Q: The target is the antibiotic biosynthesis monooxygenase from Altererythrobacter sp. BO-6: MLLIVGTVRLPAENMEAARPFMKRMADASRAEEGCVEYTYAEDVFDPGLIHVKELWVDQPALDRHFATQHLADWRQAWPSLSIGERNLRVYEVGEPRPT

The starting nanobody, numbered sequentially, is: QVQLVESGGALVQPGGSLRLSCAASGFTLSDFIARWYRQAPGKEREWVAGMYVKDGVASYEDSVKGRFTISRDDARNTVYLQMNSLKPEDTAVYYCNVDDDGSYWGQGTQVTVSS

Structure prediction before any mutation:
């Protein structure tokens, strides 16, 4: 499985404008075959910092995700939202288990 | 100098076929996401297809699925859109887009499907 974690930054004043775009992106991504998790979360201490968590079953599923319309639509919105620094990393992980 | 050049747009009859090309210079396409968009007169630009160029995995807008195929030729640093079973509603200017940390656009190529 592939785990993606990291952050995306935008001006705090743009956060309300960004929410519908992030919701659309997350909802559409969760509907993809091979998407296990897709989450945006606001940092409680740093306004404008968004934590990103994604879990994909394999590399083909992640590669299909890159080719989707909803990703294209989301990235086309980045200039108007002043999406800035992105810092995402991919990890190969095993099957999840409860703790 | 980074450039994208679309070509292959033409006048075709309904039911016909056409292949569009998007040739890149100044960078290697295989590291990017390639997309086709189209814009009909008086309409907003709409997404048609996307491909992760490295492995050729593709996705399509519902109205073109089964009729259009995005592909690549790494040796020519080029992405294609094969359009079959063309309909009058496919009439538009077609744009190539390549996405990285910056977005690159071609100037477009006109496709006209005469009714």
């Amino acid at each position: 499985m592939l785990l993606i974690v990291g952050t995306v930054r935008l001006p705090a004043e743009n956060m309300e404008a960004a929410r519908p775009f992030m919701k659309r992106m997350a909802d559409a991504s969760r509907a993809e075959e091979g998407c296990v998790e897709y989450t945006y979360a606001e940092d409680v201490f740093d306004p404008g910092l968004i934590h990103v968590k994604e879990l994909w079953v394999d590399q083909p599923a992640l590669d299909r995700h890159f080719a989707t319309q909803h990703l294209a639509d989301w990235r086309q919105a980045w200039p108007s939202l002043s999406i800035g620094e992105r810092n995402l990393r991919v990890y190969e992980v095993g099957e999840p288990r409860p703790t | 100098q980074v450039q994208l050049v679309e070509s292959g747009g033409a006048l075709v009859q309904p039911g016909g076929s056409l292949r569009l090309s998007c040739a890149a210079s100044g960078f290697t396409l295989s590291d990017f996401i390639a997309r086709w968009y189209r814009q009909a007169p008086g309409k907003e630009r709409e997404w048609v297809a996307g491909m992760y160029v490295k492995d050729g995995v593709a996705s399509y807008e519902d109205s073109v699925k089964g009729r259009f195929t995005i592909s690549r030729d790494d040796a020519r640093n080029t992405v294609y859109l094969q359009m079959n079973s063309l309909k009058p509603e496919d009439t538009a200017v077609y744009y190539c887009n390549v996405d990285d940390d910056g977005s690159y656009w071609g100037q477009g190529t006109q496709v006209t499907v005469s009714s």

A: All structures and binding effects here come from computation, not measurement.

Q: The first step is I33L+R35L+G50S+S59I. In CDR1, Ile33 rests on target Phe66, and Arg35 on target Ala72, near the like-charged Arg75. In CDR2, Gly50 grazes target Ala67 and Ser59 lies against it. How does the variant compare with the starting design?

A: Its predicted affinity falls far short, so the starting design remains the template, the best design so far. No reliable pose emerges, and the loss cannot be assigned to any one mutation.

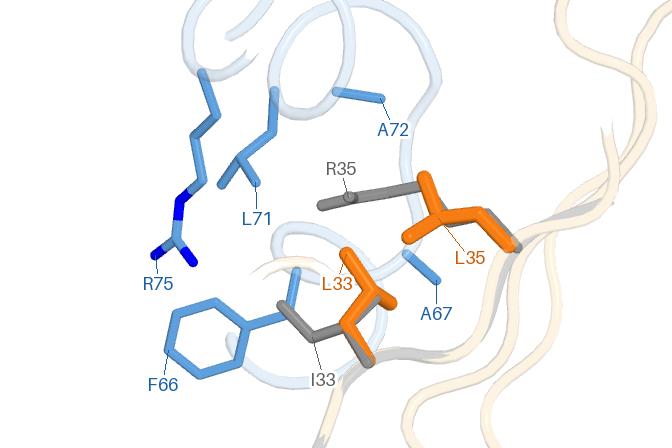
I33L and R35L overlaid on the template's pose near target Phe66, Ala72 and Arg75, with old side chains gray, new ones orange and target residues blue. Throughout, dashed lines are the polar contacts of just the one model drawn; the text follows the consensus of the predictions, so the two can differ.

Q: Could I33V+S59G+N97R+D100R cost the binder some grip? Ile33 and Ser59 meet target Phe66 and Ala67, while in CDR3, Asn97 brushes target Gln76 and Asp100 brushes target Arg75.

A: Yes, the predicted grip loosens greatly, and the binder's placement becomes uncertain. New arginines near target Arg75 might be repelled, but this combination cannot establish that.

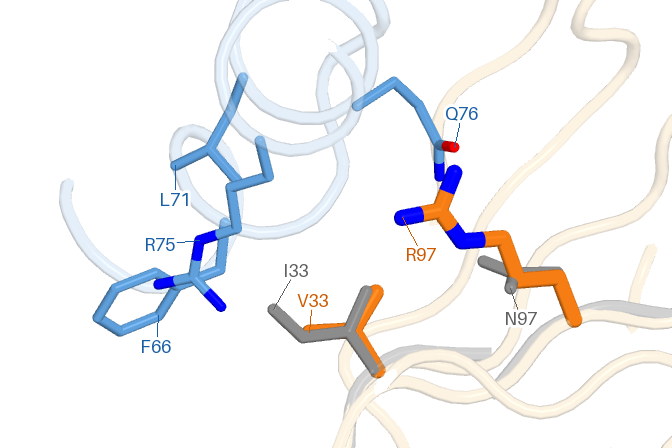
I33V and N97R overlaid on the template's pose near target Phe66, Arg75 and Gln76.

Q: After S59G alone, which removes the side chain lying against target Ala67, does binding go down?

A: Yes, predicted binding drops sharply, with no dependable pose. Glycine gives up the contact and makes the backbone more flexible, either of which could matter. This mutation may be enough to explain the previous step.

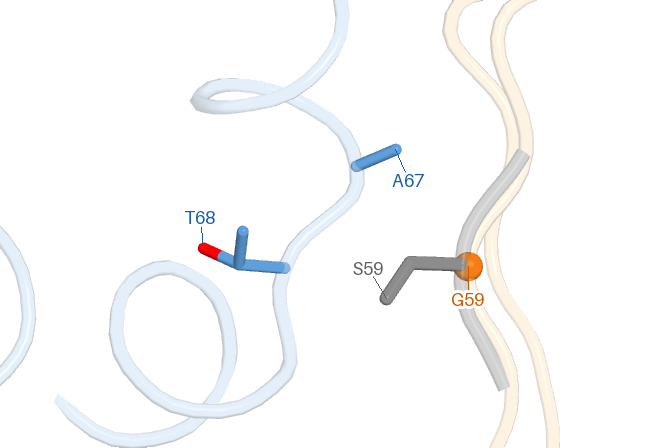
S59G overlaid on the template's pose beside target Ala67 and Thr68.

Q: How would D31G+V53I+D55Y+S103D change the interaction? Asp31 in CDR1 and Val53 in CDR2 have no steady partners. Asp55 in CDR2 sits against the like-charged target Asp63, and Ser103 in CDR3 just reaches target Gln76.

A: It would weaken it greatly, according to the prediction. The model cannot place this variant with confidence, so contacts offer no explanation, and no single mutation can be blamed.

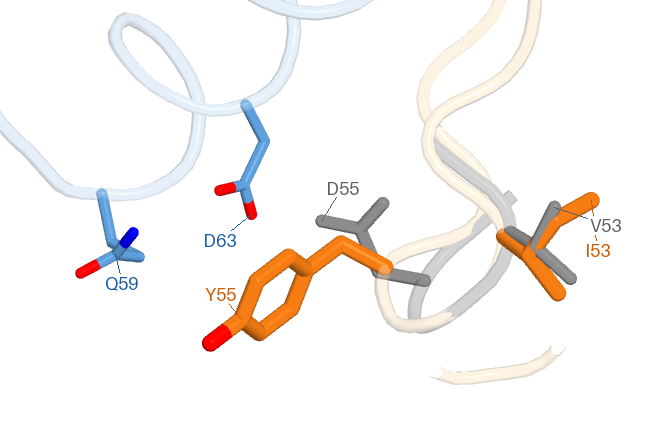
D55Y and V53I overlaid on the template's pose near target Gln59 and Asp63.

Q: Tyr52 in CDR2 lies against target Asp63 and Phe66. How does Y52R compare with the template?

A: It falls far below the template in predicted affinity and has no convincing pose. Arginine could in principle pair with the aspartate, but the tyrosine's flat ring probably provides packing that a flexible, charged chain cannot replace.

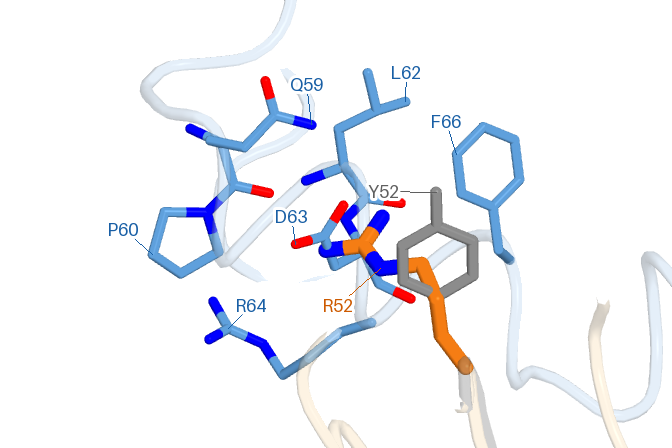
Y52R overlaid on the template's pose near target Asp63 and Phe66.

Q: Could N97D loosen the grip? Asn97 makes only glancing contact with target Gln76.

A: Yes, the computed grip is much looser, and the pose is in doubt. So light a contact does not explain this. Aspartate has nearly the same shape, so perhaps the site tolerates a negative charge poorly or needs the amide's hydrogen bond donor.

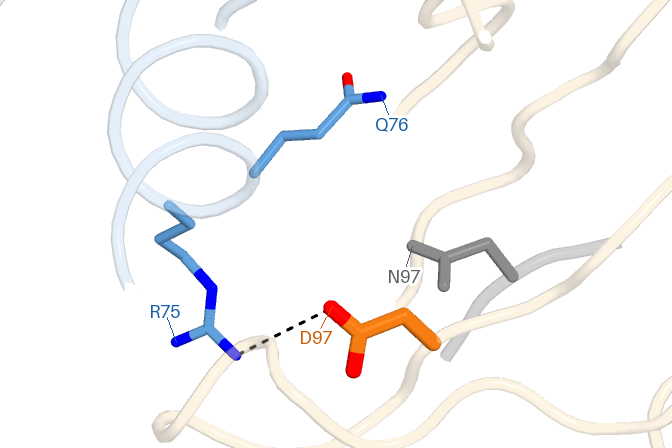
N97D beside target Arg75 and Gln76.

Q: After S59A, which leaves a methyl group where serine meets target Ala67, does binding go down?

A: Yes, predicted binding goes down, though less than with glycine, and again no trustworthy pose appears. Together, these mutations suggest that both the side chain's bulk and its hydroxyl contribute.

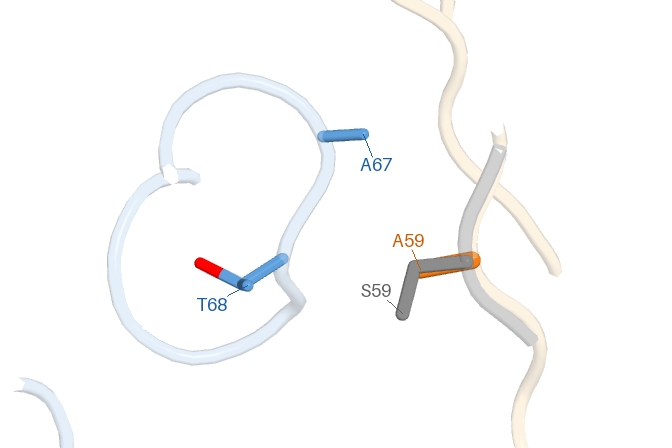
S59A beside target Ala67 and Thr68.

Q: How would D55R change the interaction? Asp55 presses against target Asp63, and both are negatively charged.

A: It is predicted to strengthen it, and this variant becomes the template. Arg55 still lies against target Asp63 and now forms a salt bridge with it. Replacing repulsion with attraction is the likely reason.

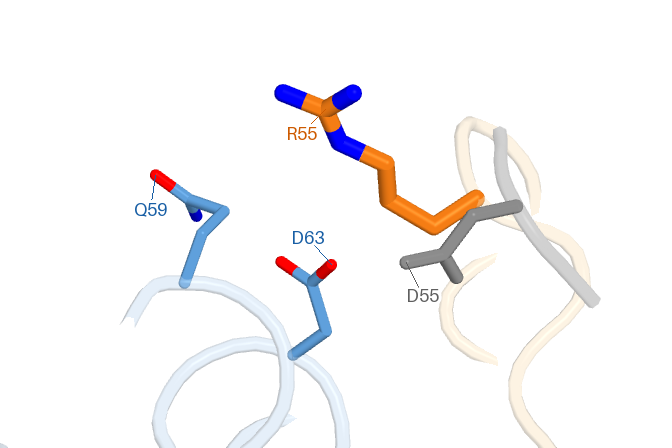
D55R beside target Gln59 and Asp63.

Q: Val57 in CDR2 rests on target Asp63 and Arg64. How does V57A compare with the new template?

A: It outperforms the template in predicted affinity and is carried forward alongside D55R. Ala57 touches the same target residues, so the gain involves no new partner. A smaller side chain may let the loop settle more comfortably against the target helix.

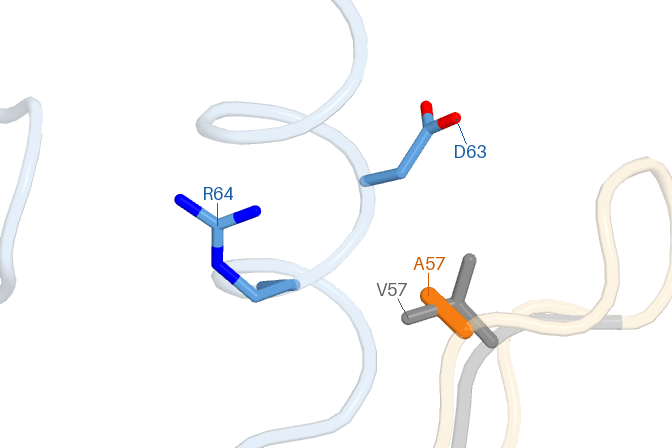
V57A beside target Asp63 and Arg64.

Q: Could R55S cost some grip? In this template, Arg55 contacts target Gln59 and Asp63, forming a salt bridge with the latter.

A: No, the predicted grip stays about as before, and the template keeps arginine. Ser55 sits against target Asp63 and hydrogen bonds to it. The earlier gain therefore probably owes more to replacing a repelling charge with a compatible partner than to the salt bridge specifically.

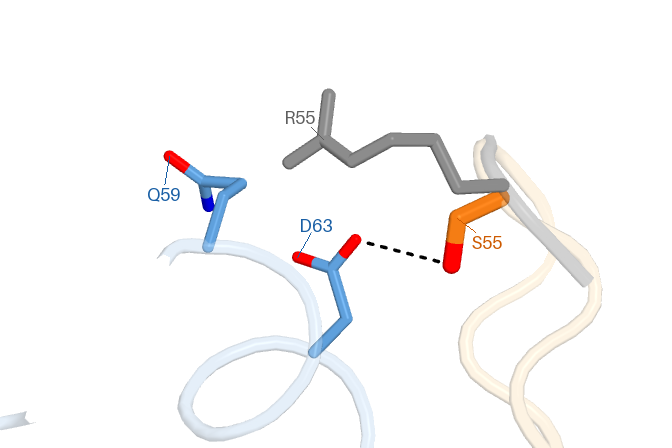
R55S beside target Gln59 and Asp63.

Q: Ala57 nestles against target Asp63 and Arg64. After A57Q, does binding go down?

A: Yes, it goes down steeply in the prediction, leaving no credible pose. Glutamine could hydrogen bond to such charged neighbors, but there is probably no room for it. That fits alanine's advantage over valine.

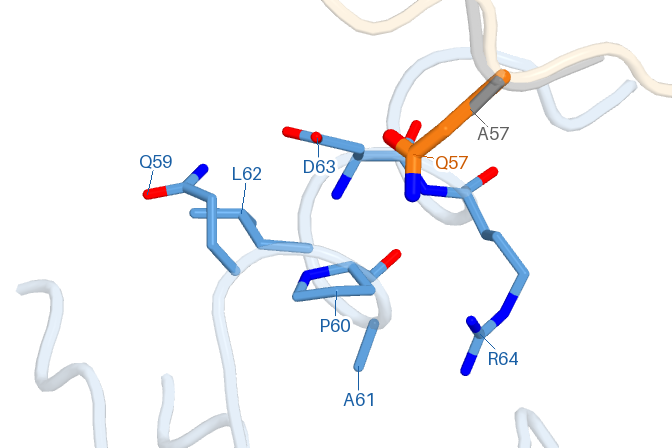
A57Q overlaid on the template's pose near target Asp63 and Arg64.

Q: How would S103N change the interaction? In the current template, Ser103 has no lasting contact with the target.

A: It likely wouldn't change predicted binding much, so the template stays. Asn103 hydrogen bonds to target Gln76, and the binder's Asn97 now does too. Such bonds may merely replace bonds to water, bringing little net gain.

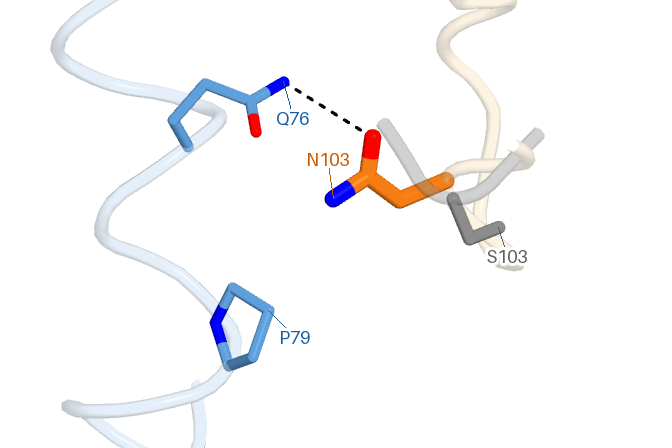
S103N near target Gln76 and Pro79.

Q: Arg35 lies against target Ala72, close to the positive charge of target Arg75. How does R35K compare with the template?

A: It falls short in predicted affinity. Lys35 only skims target Ala72. Since the charge is unchanged, arginine's longer reach and flat tip probably account for the difference.

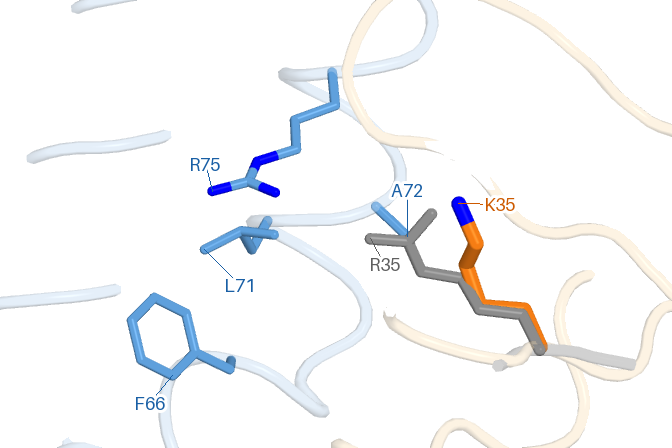
R35K near target Phe66, Ala72 and Arg75.

Q: Could L29S+D31N+S59T+S103N cost some grip? Leu29 and Asp31 in CDR1 have no steady target contacts, nor does Ser103, while Ser59 rests on target Ala67.

A: No, the predicted grip tightens, and all these mutations enter the template. Thr59 contacts target Arg64 and Ala67 and hydrogen bonds to the Ala67 backbone. Ser29 and Asn31 still lack steady partners, and Asn103 grazes target Gln76. The binder's Arg35 also loses its close approach to target Arg75.

Threonine is a plausible contributor, since it keeps the hydroxyl and adds a methyl group, and S103N alone made little difference. However, S59T is not tested separately, so the gain belongs to the combination.

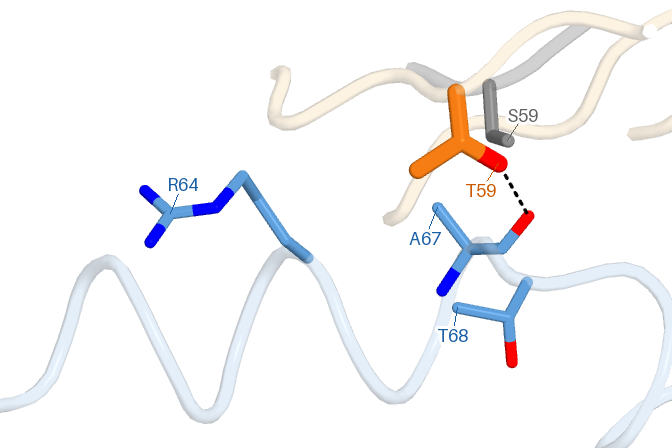
S59T beside target Arg64, Ala67 and Thr68.

Q: Arg35 still rests on target Ala72. After R35Y, does binding go down?

A: Yes, predicted binding falls a long way. Tyr35 also rests on target Ala72, so the contacts alone do not explain it. With lysine also doing worse, the site seems to suit arginine's particular shape, which a rigid ring may be unable to mimic.

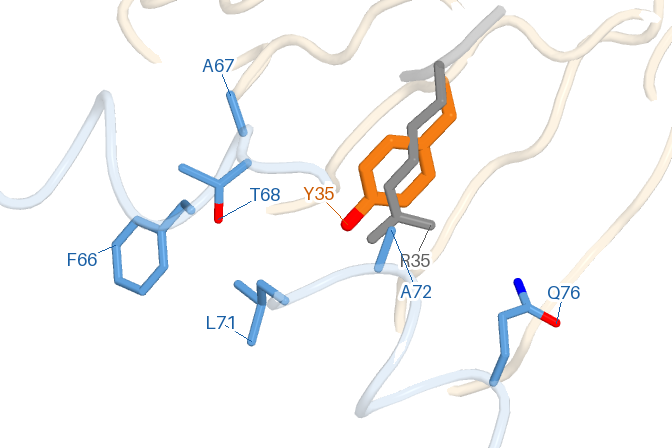
R35Y near target Phe66, Ala72 and Gln76.

Q: How would A57V change the interaction in this template, where Ala57 sits against target Asp63 and Arg64?

A: It would weaken the modelled interaction greatly, so alanine stays. Val57 touches the same target residues, but its branched side chain probably crowds them. This agrees with both V57A and A57Q.

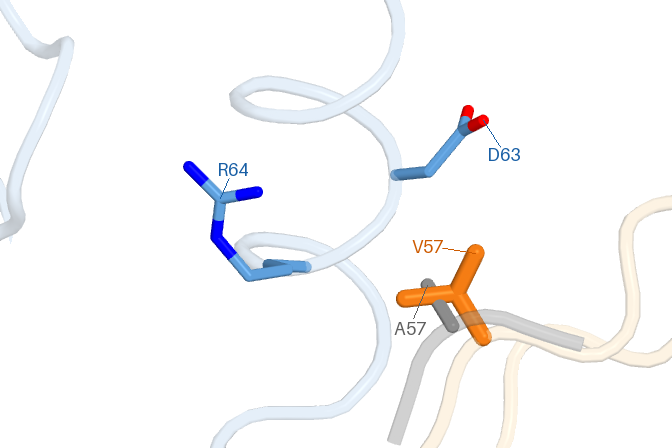
A57V beside target Asp63 and Arg64.

Q: Which design is best overall?

A: The one carrying L29S+D31N+D55R+V57A+S59T+S103N. It is predicted to bind far better than the starting design, and its modelled interface is confident.

Its sequence is: QVQLVESGGALVQPGGSLRLSCAASGFTSSNFIARWYRQAPGKEREWVAGMYVKRGAATYEDSVKGRFTISRDDARNTVYLQMNSLKPEDTAVYYCNVDDDGNYWGQGTQVTVSS

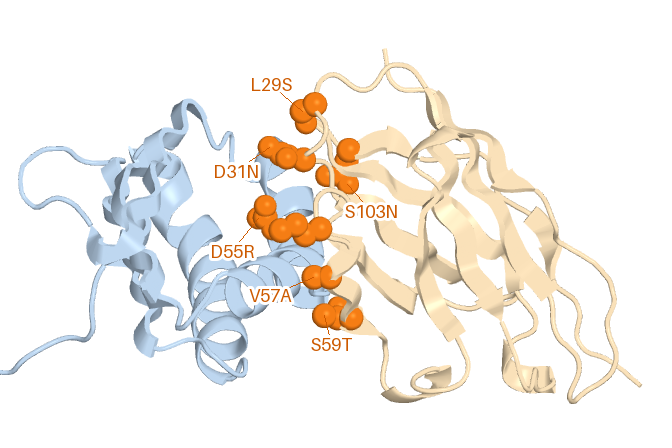
The whole final complex, with the target pale blue, the binder pale orange and side chains that differ from the start as orange spheres.

Q: What does this target want from a binder?

A: The predictions favor a close fit between CDR2 and the helical stretch from target Gln59 to Ala67. That means an aromatic Tyr52 against target Asp63 and Phe66, and arginine or serine at binder position 55 to partner Asp63. Binder position 57 does best with a small alanine. Position 59 favors a hydroxyl-bearing side chain, with threonine in the best design bonding to the backbone of target Ala67.

Beyond CDR2, the predictions favor keeping Arg35 against target Ala72 and a neutral Asn97. The best model also has Ile33 on target Phe66, a salt bridge from Asp99 to target Arg75, framework Trp47 on target Thr68 and Gln69, and framework Tyr37 hydrogen bonded to target Gln76. None of those binder residues is mutated on its own, so their importance is less certain.

On the binder, the predictions argue against aspartate at 55 or 97, arginine at 52, valine or glutamine at 57, glycine or alanine at 59, and lysine or tyrosine at 35. Extra hydrogen bonds to target Gln76 bring no clear predicted gain by themselves.